Client: My target is chagasin from Hyphomicrobiales, possibly a single domain of it. The site is mostly β-strand surface, with an adjoining loop.

Target sequence: MGFMLRGAIVLAVLLGSHATAQDALRLKLGASASVRLPETPSTGYSWRIDEGASKGLDLIGIADRGHTPGKPLPGAPGVHVWSIRAQKLGQASIRFVYQRPWEPASAETREIRIEIFR

Starting nanobody: QVQLQESGGGLVQAGGSLRLSCAASGNIFSIDLMGWYRQAPGKERELVASIFSDGDTDYADSVKGRFTISRDNAKNTVYLQMNSLKPEDTAVYYCAANDLGRGITVLDDPGSYDYWGQGTQVTVSS

Here is the predicted structure of the unmutated complex.
Amino acid sequence: MGFMLRGAIVLAVLLGSHATAQDALRLKLGASASVRLPETPSTGYSWRIDEGASKGLDLIGIADRGHTPGKPLPGAPGVHVWSIRAQKLGQASIRFVYQRPWEPASAETREIRIEIFR
Amino acid sequence: QVQLQESGGGLVQAGGSLRLSCAASGNIFSIDLMGWYRQAPGKERELVASIFSDGDTDYADSVKGRFTISRDNAKNTVYLQMNSLKPEDTAVYYCAANDLGRGITVLDDPGSYDYWGQGTQVTVSS
């Protein structure tokens, strides 16, 4: 009889396909990157970092640059910008959530994996 | 489409100063990060300085304390004030900018930038 592990494999695929768009980033020690996520603040949604779901934050310096507007049109999206500086060797991940503060669920999540080398 | 136009390059004696300008035109609402790269003969293009639209800056160690990047958002222009110039600063200086649609930019990676100027020559004589 096939064990429930076959169901667990299917569940892992569903969790992977259901989770987040994932970006991989390789940074040399001391290098910096910027991350831009589209947002439309007039909808009440904004991006934030979920520190509890993030890993290796002690390896990087993060600065929140805030919202940069796009086209000067009603409802036009801009971006939320962060800068990241590689401070220590290793692997980190940053989980971002797109959320209205008054709603319990996020509309979207993103994760960026960071490998710091050399 | 964004166009970048550098100006202000030239010949200067060591210890002198130059100010470079980079004016952006076209779909300027699509850019955020702007910066300066340089390429000396026989060397790879390297980051000199970068500036975000909020005015925050980053500098290569070799120019820290001598060069200042600044930005006039109303004119969509960035400036590079280069003081205490050395013969080692001789290079073609390129302006670069990032499109808002690019999710990740590695600041010292030329491949992370979407728009480039044609370059302006800076020559520092000894």
């Amino acid at each position: 009889m096939g064990f429930m592990l076959r169901g667990a494999i299917v569940l892992a695929v569903l969790l992977g396909s259901h989770a987040t768009a994932q970006d991989a980033l390789r940074l040399k020690l001391g290098a910096s990157a910027s991350v831009r996520l589209p947002e439309t603040p007039s909808t009440g949604y904004s991006w934030r970092i979920d520190e509890g779901a993030s890993k290796g934050l002690d390896l990087i310096g993060i600065a929140d640059r805030g919202h940069t507007p796009g086209k000067p049109l009603p409802g036009a999206p801009g971006v939320h910008v962060w800068s990241i500086r590689a401070q220590k060797l290793g692997q980190a991940s940053i989980r971002f959530v797109y959320q209205r503060p008054w709603e319990p669920a996020s509309a979207e999540t993103r994760e960026i994996r960071i490998e710091i080398f050399r | 489409q964004v166009q970048l136009q550098e100006s202000g390059g030239g010949l200067v004696q060591a210890g002198g100063s130059l100010r470079l300008s980079c004016a952006a035109s076209g779909n300027i609402f699509s850019i955020d990060l702007m910066g300066w790269y340089r390429q000396a003969p026989g060397k790879e293009r390297e980051l000199v300085a970068s500036i975000f639209s909020d005015g925050d800056t980053d500098y290569a160690d070799s120019v820290k304390g001598r060069f200042t990047i600044s930005r006039d958002n109303a004119k969509n222009t960035v400036y590079l004030q280069m003081n205490s110039l050395k013969p080692e600063d001789t290079a073609v200086y390129y302006c670069a900018a990032n499109d808002l649609g690019r999710g990740i930019t590695v600041l010292d990676d030329p491949g992370s930038y979407d728009y480039w100027g044609q370059g302006t020559q800076v020559t520092v004589s000894s």

How do they meet?

Consultant: Every structure and binding outcome here is a model's prediction, not a measurement. Numbering is sequential along each chain, without an antibody scheme.

The binder's CDR3 lies along a target strand, with G103, T105 and L107 making backbone hydrogen bonds to target R36, S34 and S32. Between them, I104 and V106 rest on target L25 and L27. In CDR1, D32 forms a salt bridge with target R36, and F29 meets target P72. In CDR2, D56 pairs with target R65, and F52 covers target S34 and S83.

Client: With that as the baseline, what do the binder replacements F29→Y, L33→T and L100→F do?

Consultant: Predicted affinity is lower. Y29 adds target K71 to its contact with P72, and F100 in CDR3 extends from target T68 to G78 and V79. Binder position 33 stays peripheral, while L107 loses target A33. Contacts mostly grow, so they don't explain the decline.

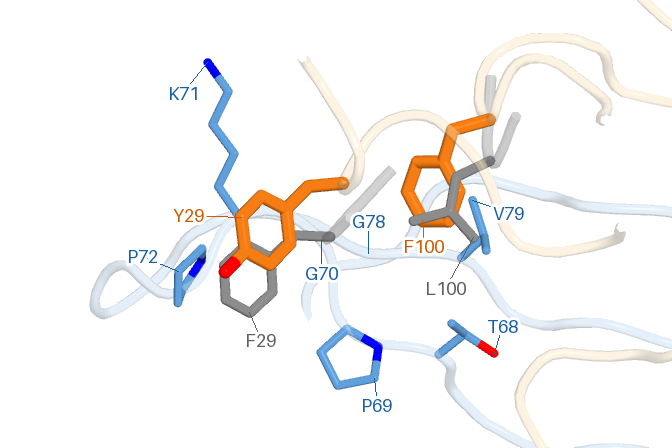
L100→F and F29→Y near target T68, K71, P72 and V79, with old side chains gray, new ones orange and target residues blue. In every panel, a dashed line is a polar contact in that particular model; a bond that most other predictions lack is treated as absent in the text.

Client: What about F52→V, L100→I and R102→M?

Consultant: Computed binding goes down sharply. V52 loses the ring's contacts with target S34 and S83, and binder D32 loses its salt bridge to target R36. Those losses plausibly outweigh I100 reaching target V79 and M102 reaching target P38.

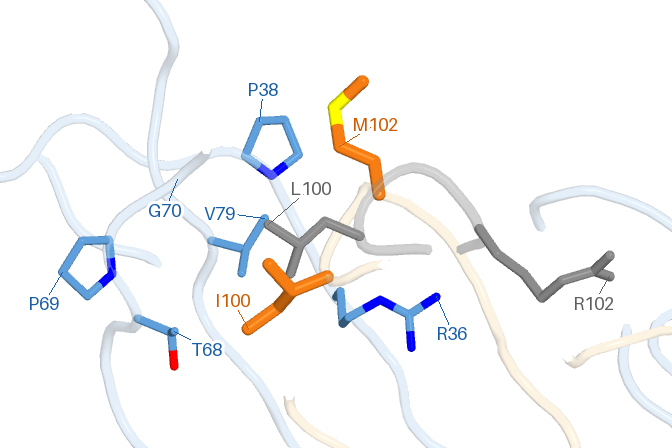
L100→I and R102→M with target R36, P38, T68 and V79.

Client: And I28→T, D32→N and D99→L?

Consultant: This step is predicted to be severely damaging, and no reliable binding arrangement emerges. In the baseline, I28 has no lasting contact and D99 only grazes target R36, but D32 pairs with that arginine. Removing both nearby negative charges is a likely cause.

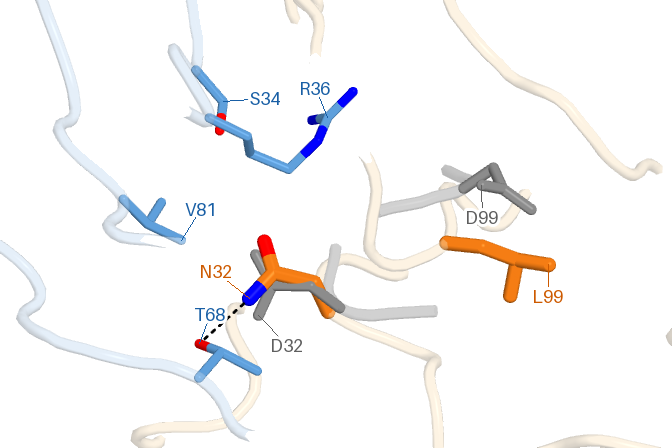
D32→N and D99→L with target S34, R36, T68 and V81.

Client: How do T105→L and V106→I fare?

Consultant: The design is predicted to bind far worse, and its placement is uncertain. Both positions lie in the paired CDR3 stretch, where T105 hydrogen-bonds to target R36 and V106 touches target L27. Losing the hydroxyl or adding bulk may spoil that fit.

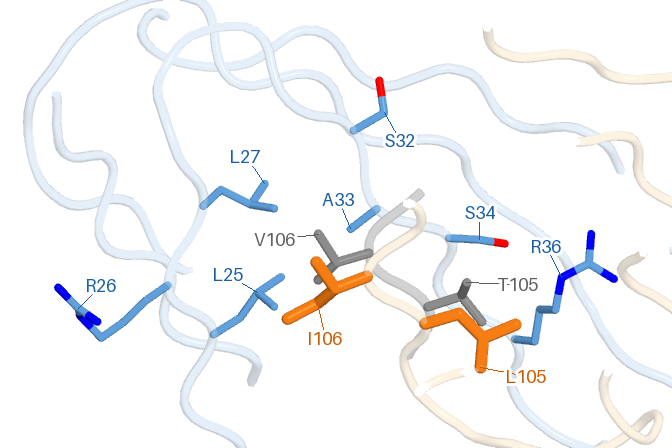
T105→L and V106→I with target L27, S34 and R36.

Client: What follows from F52→K, S53→P and L100→I?

Consultant: Much lower predicted affinity, without a dependable structure. Lysine puts a positive charge where F52 covers target S34 and S83, near target R65. Proline may distort CDR2, although S53 itself hardly touches the target. L100, which rests on target T68, changes too, so the blame can't be assigned.

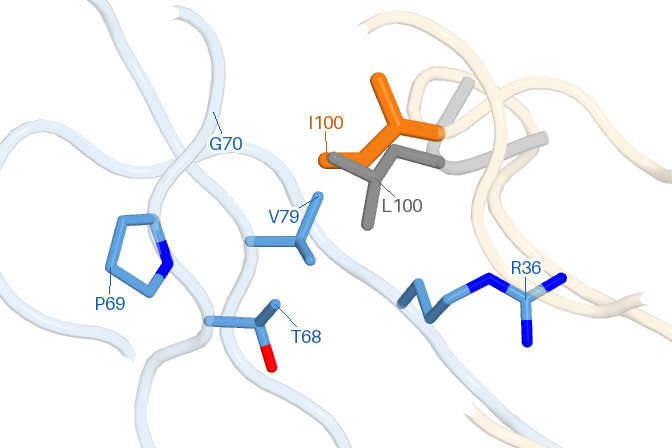
L100→I with target R36, T68 and V79.

Client: Suppose the replacements are F29→N, D56→Y and L107→T.

Consultant: They are predicted to destabilize the complex greatly, and the binder shifts. N29 lets go of target P72. Y56 still lies against target R65 but cannot form the salt bridge. T107 only brushes target S32, losing leucine's packing and backbone bond. Each CDR thus gives up a contact, and any of these could matter.

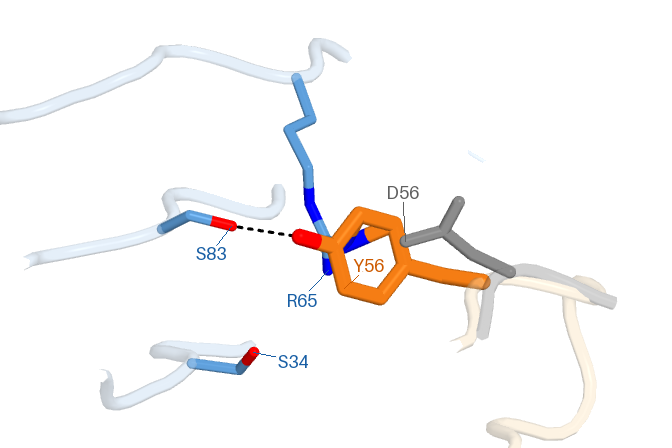
D56→Y with target S34, R65 and S83, the old binder overlaid on the new pose.

Client: What about L33→Y, D54→W and I104→W?

Consultant: Computed binding goes down steeply, leaving no trustworthy pose. L33 and D54 make only glancing contact in the baseline, whereas I104 sits against target L25. All three become large aromatics, so crowding is a reasonable guess.

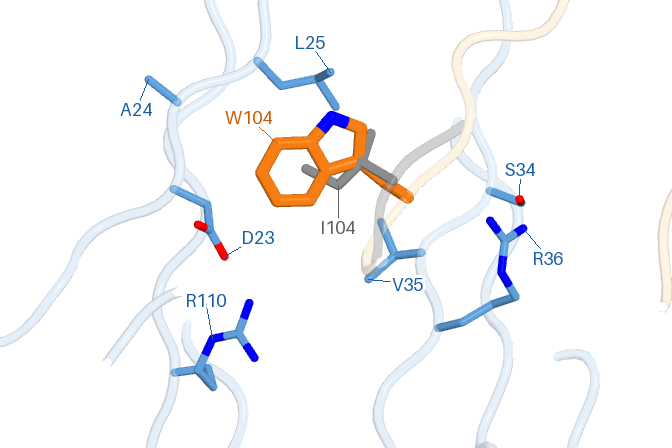
I104→W with target D23, L25, V35 and R110.

Client: And N98→K with R102→D?

Consultant: That CDR3 pair is predicted to be damaging. N98's hydrogen bond to target R36 gives way to a lysine pressed against the same arginine, and the like charges probably repel. D102 meets target P38, where R102 only skims target R36, while binder F52 loses target S83.

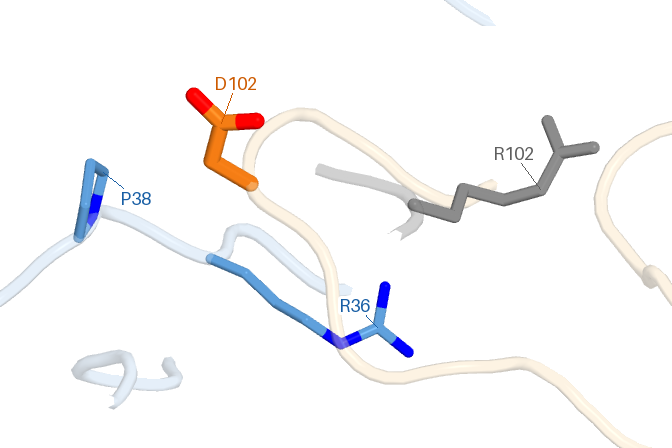
R102→D with target R36 and P38, the old binder overlaid on the new pose.

Client: What do D32→T, L100→A and T105→M do?

Consultant: Predicted affinity is far lower, and the binder can't be placed reliably. The step removes both D32's charge and T105's hydroxyl from around target R36, and trims the leucine that meets target T68. Depriving that arginine of polar partners may be the main cost.

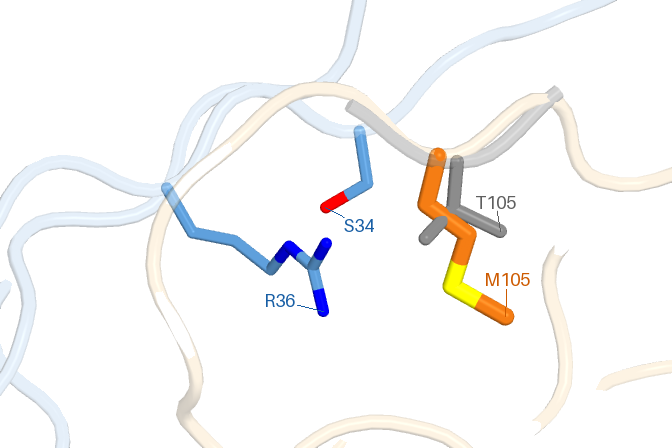
T105→M with target S34 and R36.

Client: How about N98→T and T105→A?

Consultant: This pair is predicted to be advantageous, and it enters the baseline. T98 lies against target R36 instead of hydrogen-bonding to it. A105 also gives up its bond to that arginine but keeps the backbone link to target S34. Meanwhile, binder D54 gains a salt bridge to target R65, and D99 a backbone hydrogen bond to target R36. The hydroxyl at binder position 105 thus appears dispensable here, which suggests that size is the trouble with leucine and methionine.

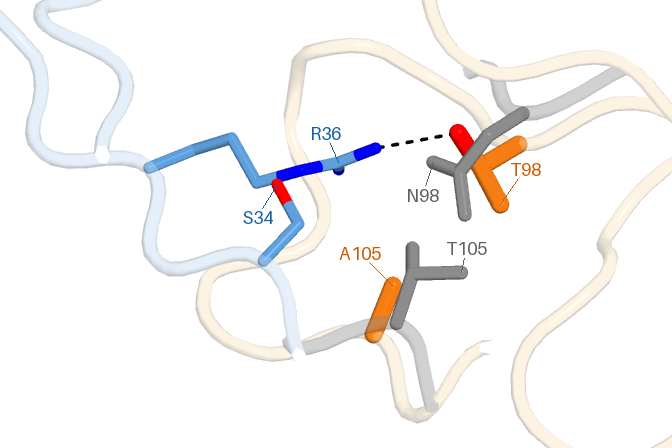
T105→A and N98→T with target S34 and R36.

Client: From there, what about L33→F, G103→V and A105→T?

Consultant: Computed binding goes up, making this the baseline, with T98 retained. V103 keeps glycine's backbone bond to target R36 and adds packing against target R110. Valine also favors strand geometry, which may help. The restored T105 regains its hydrogen bond to target R36, while F33 has no persistent contact. Elsewhere, binder F52 and D54 settle against target R65, though F52 leaves target S34 and D99 loses its new bond. No single replacement can take the credit.

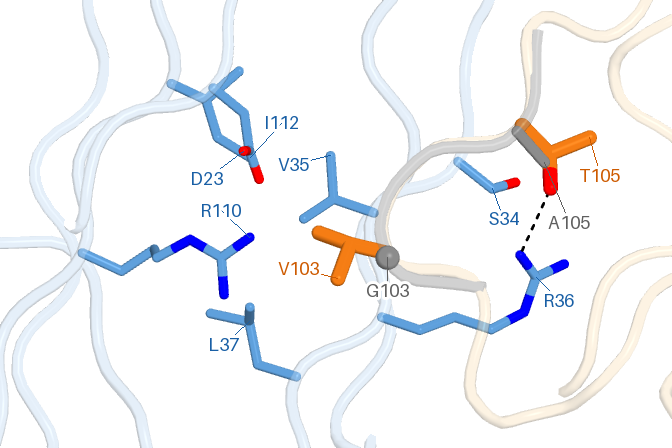
G103→V and A105→T with target S34, R36 and R110.

Client: What happens with S53→Q and V103→Q?

Consultant: The design is predicted to bind worse. Q53 makes fuller contact with target T68. Q103 keeps the backbone bond, touches target L37 and exchanges packing against target R110 for a hydrogen bond. However, binder I104 loses target I112, and D54 no longer packs against target R65. The longer side chains may unsettle their neighbors.

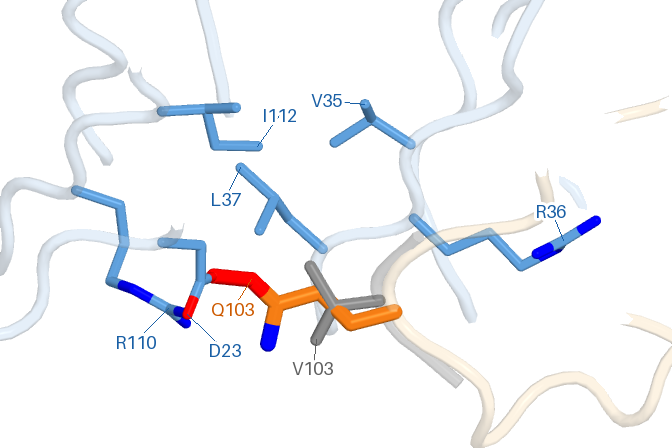
V103→Q with target R36, L37, R110 and I112.

Client: And D32→Y with L107→M?

Consultant: Together they are predicted to destabilize the complex substantially. Y32 spreads over target R36, T68 and V81 but forfeits the salt bridge. M107 preserves leucine's contacts and adds target S34, so the missing charge is the likelier cause.

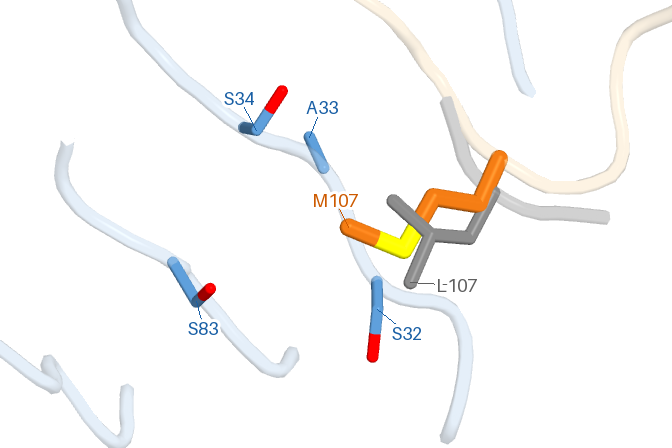
L107→M with target S32, A33 and S34.

Client: How do F29→L, S53→G and V103→D compare?

Consultant: Predicted affinity is lower than the baseline's. L29 still meets target P72, and G53 loses serine's faint contacts. D103 forms a salt bridge with target R110 and a hydrogen bond with target Q22, but neighboring I104 comes off target L25. As with glutamine, new polar contacts may not repay disturbed nonpolar packing.

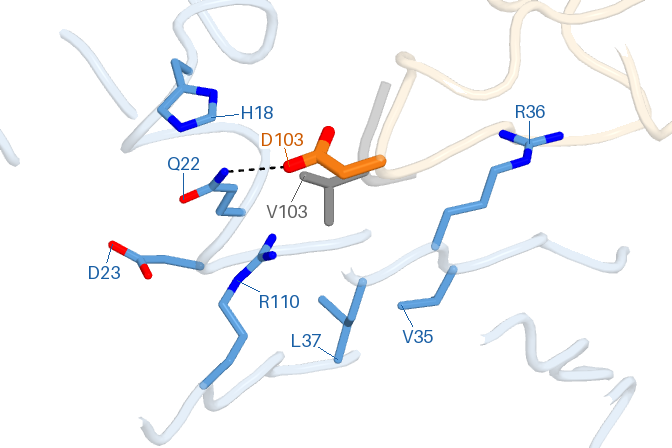
V103→D with target Q22, R36 and R110.

Client: What about F29→Y, F52→G and S53→A?

Consultant: That step is predicted to be highly damaging. Y29 adds target K71 and A53 remains marginal, but G52 loses the ring's contacts with target R65 and S83. Binder F33 and D56 pick up contacts, while L107 loses target A33. The missing ring and a more flexible CDR2 are plausible causes.

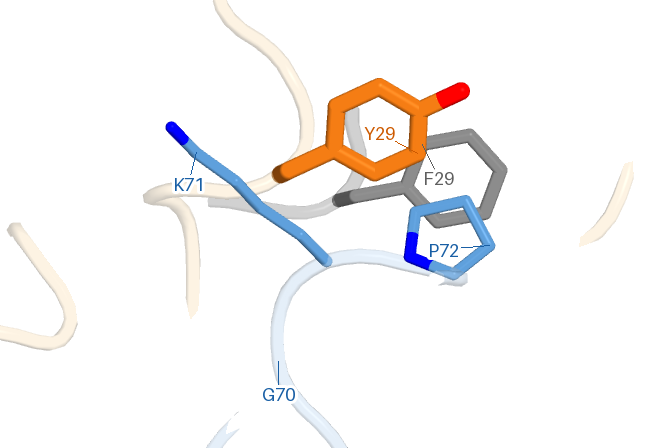
F29→Y with target G70, K71 and P72.

Client: Which design comes out best overall?

Consultant: The one carrying L33→F, N98→T and G103→V, with position 105 back at threonine. It is predicted to bind far better than the starting nanobody, and its interface is modelled with confidence.

Final sequence: QVQLQESGGGLVQAGGSLRLSCAASGNIFSIDFMGWYRQAPGKERELVASIFSDGDTDYADSVKGRFTISRDNAKNTVYLQMNSLKPEDTAVYYCAATDLGRVITVLDDPGSYDYWGQGTQVTVSS

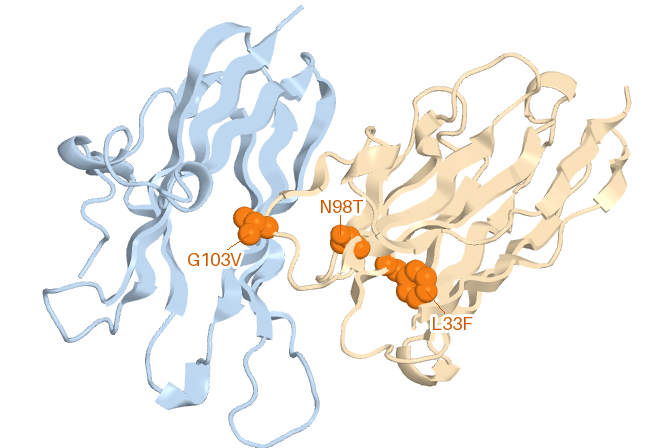
The whole final complex, with the target pale blue, the binder pale orange and side chains that differ from the start as orange spheres.

Client: So what does this target want from a binder?

Consultant: The predictions favor a CDR3 whose backbone at positions 103, 105 and 107 pairs with target R36, S34 and S32. That stretch suits a compact nonpolar V103 against target R110 and a small residue, threonine or alanine, at 105. Aliphatic side chains complete it: I104 on target L25 and I112, V106 on target L27, and L107 on target A33.

They also favor acids facing the target's arginines: binder D32 for R36, D54 and D56 for R65, and D58 for R85. Further packing comes from aromatic F52 on target R65 and S83, small neutral T98 on target R36, F29 on target P72 and L100 on target V79.

Because the replacements come in groups, these preferences are inferences. They argue against neutralizing binder D32, shrinking F52, enlarging T105, making V103 polar or placing positive charge beside the target's arginines, even when new contacts appear in exchange.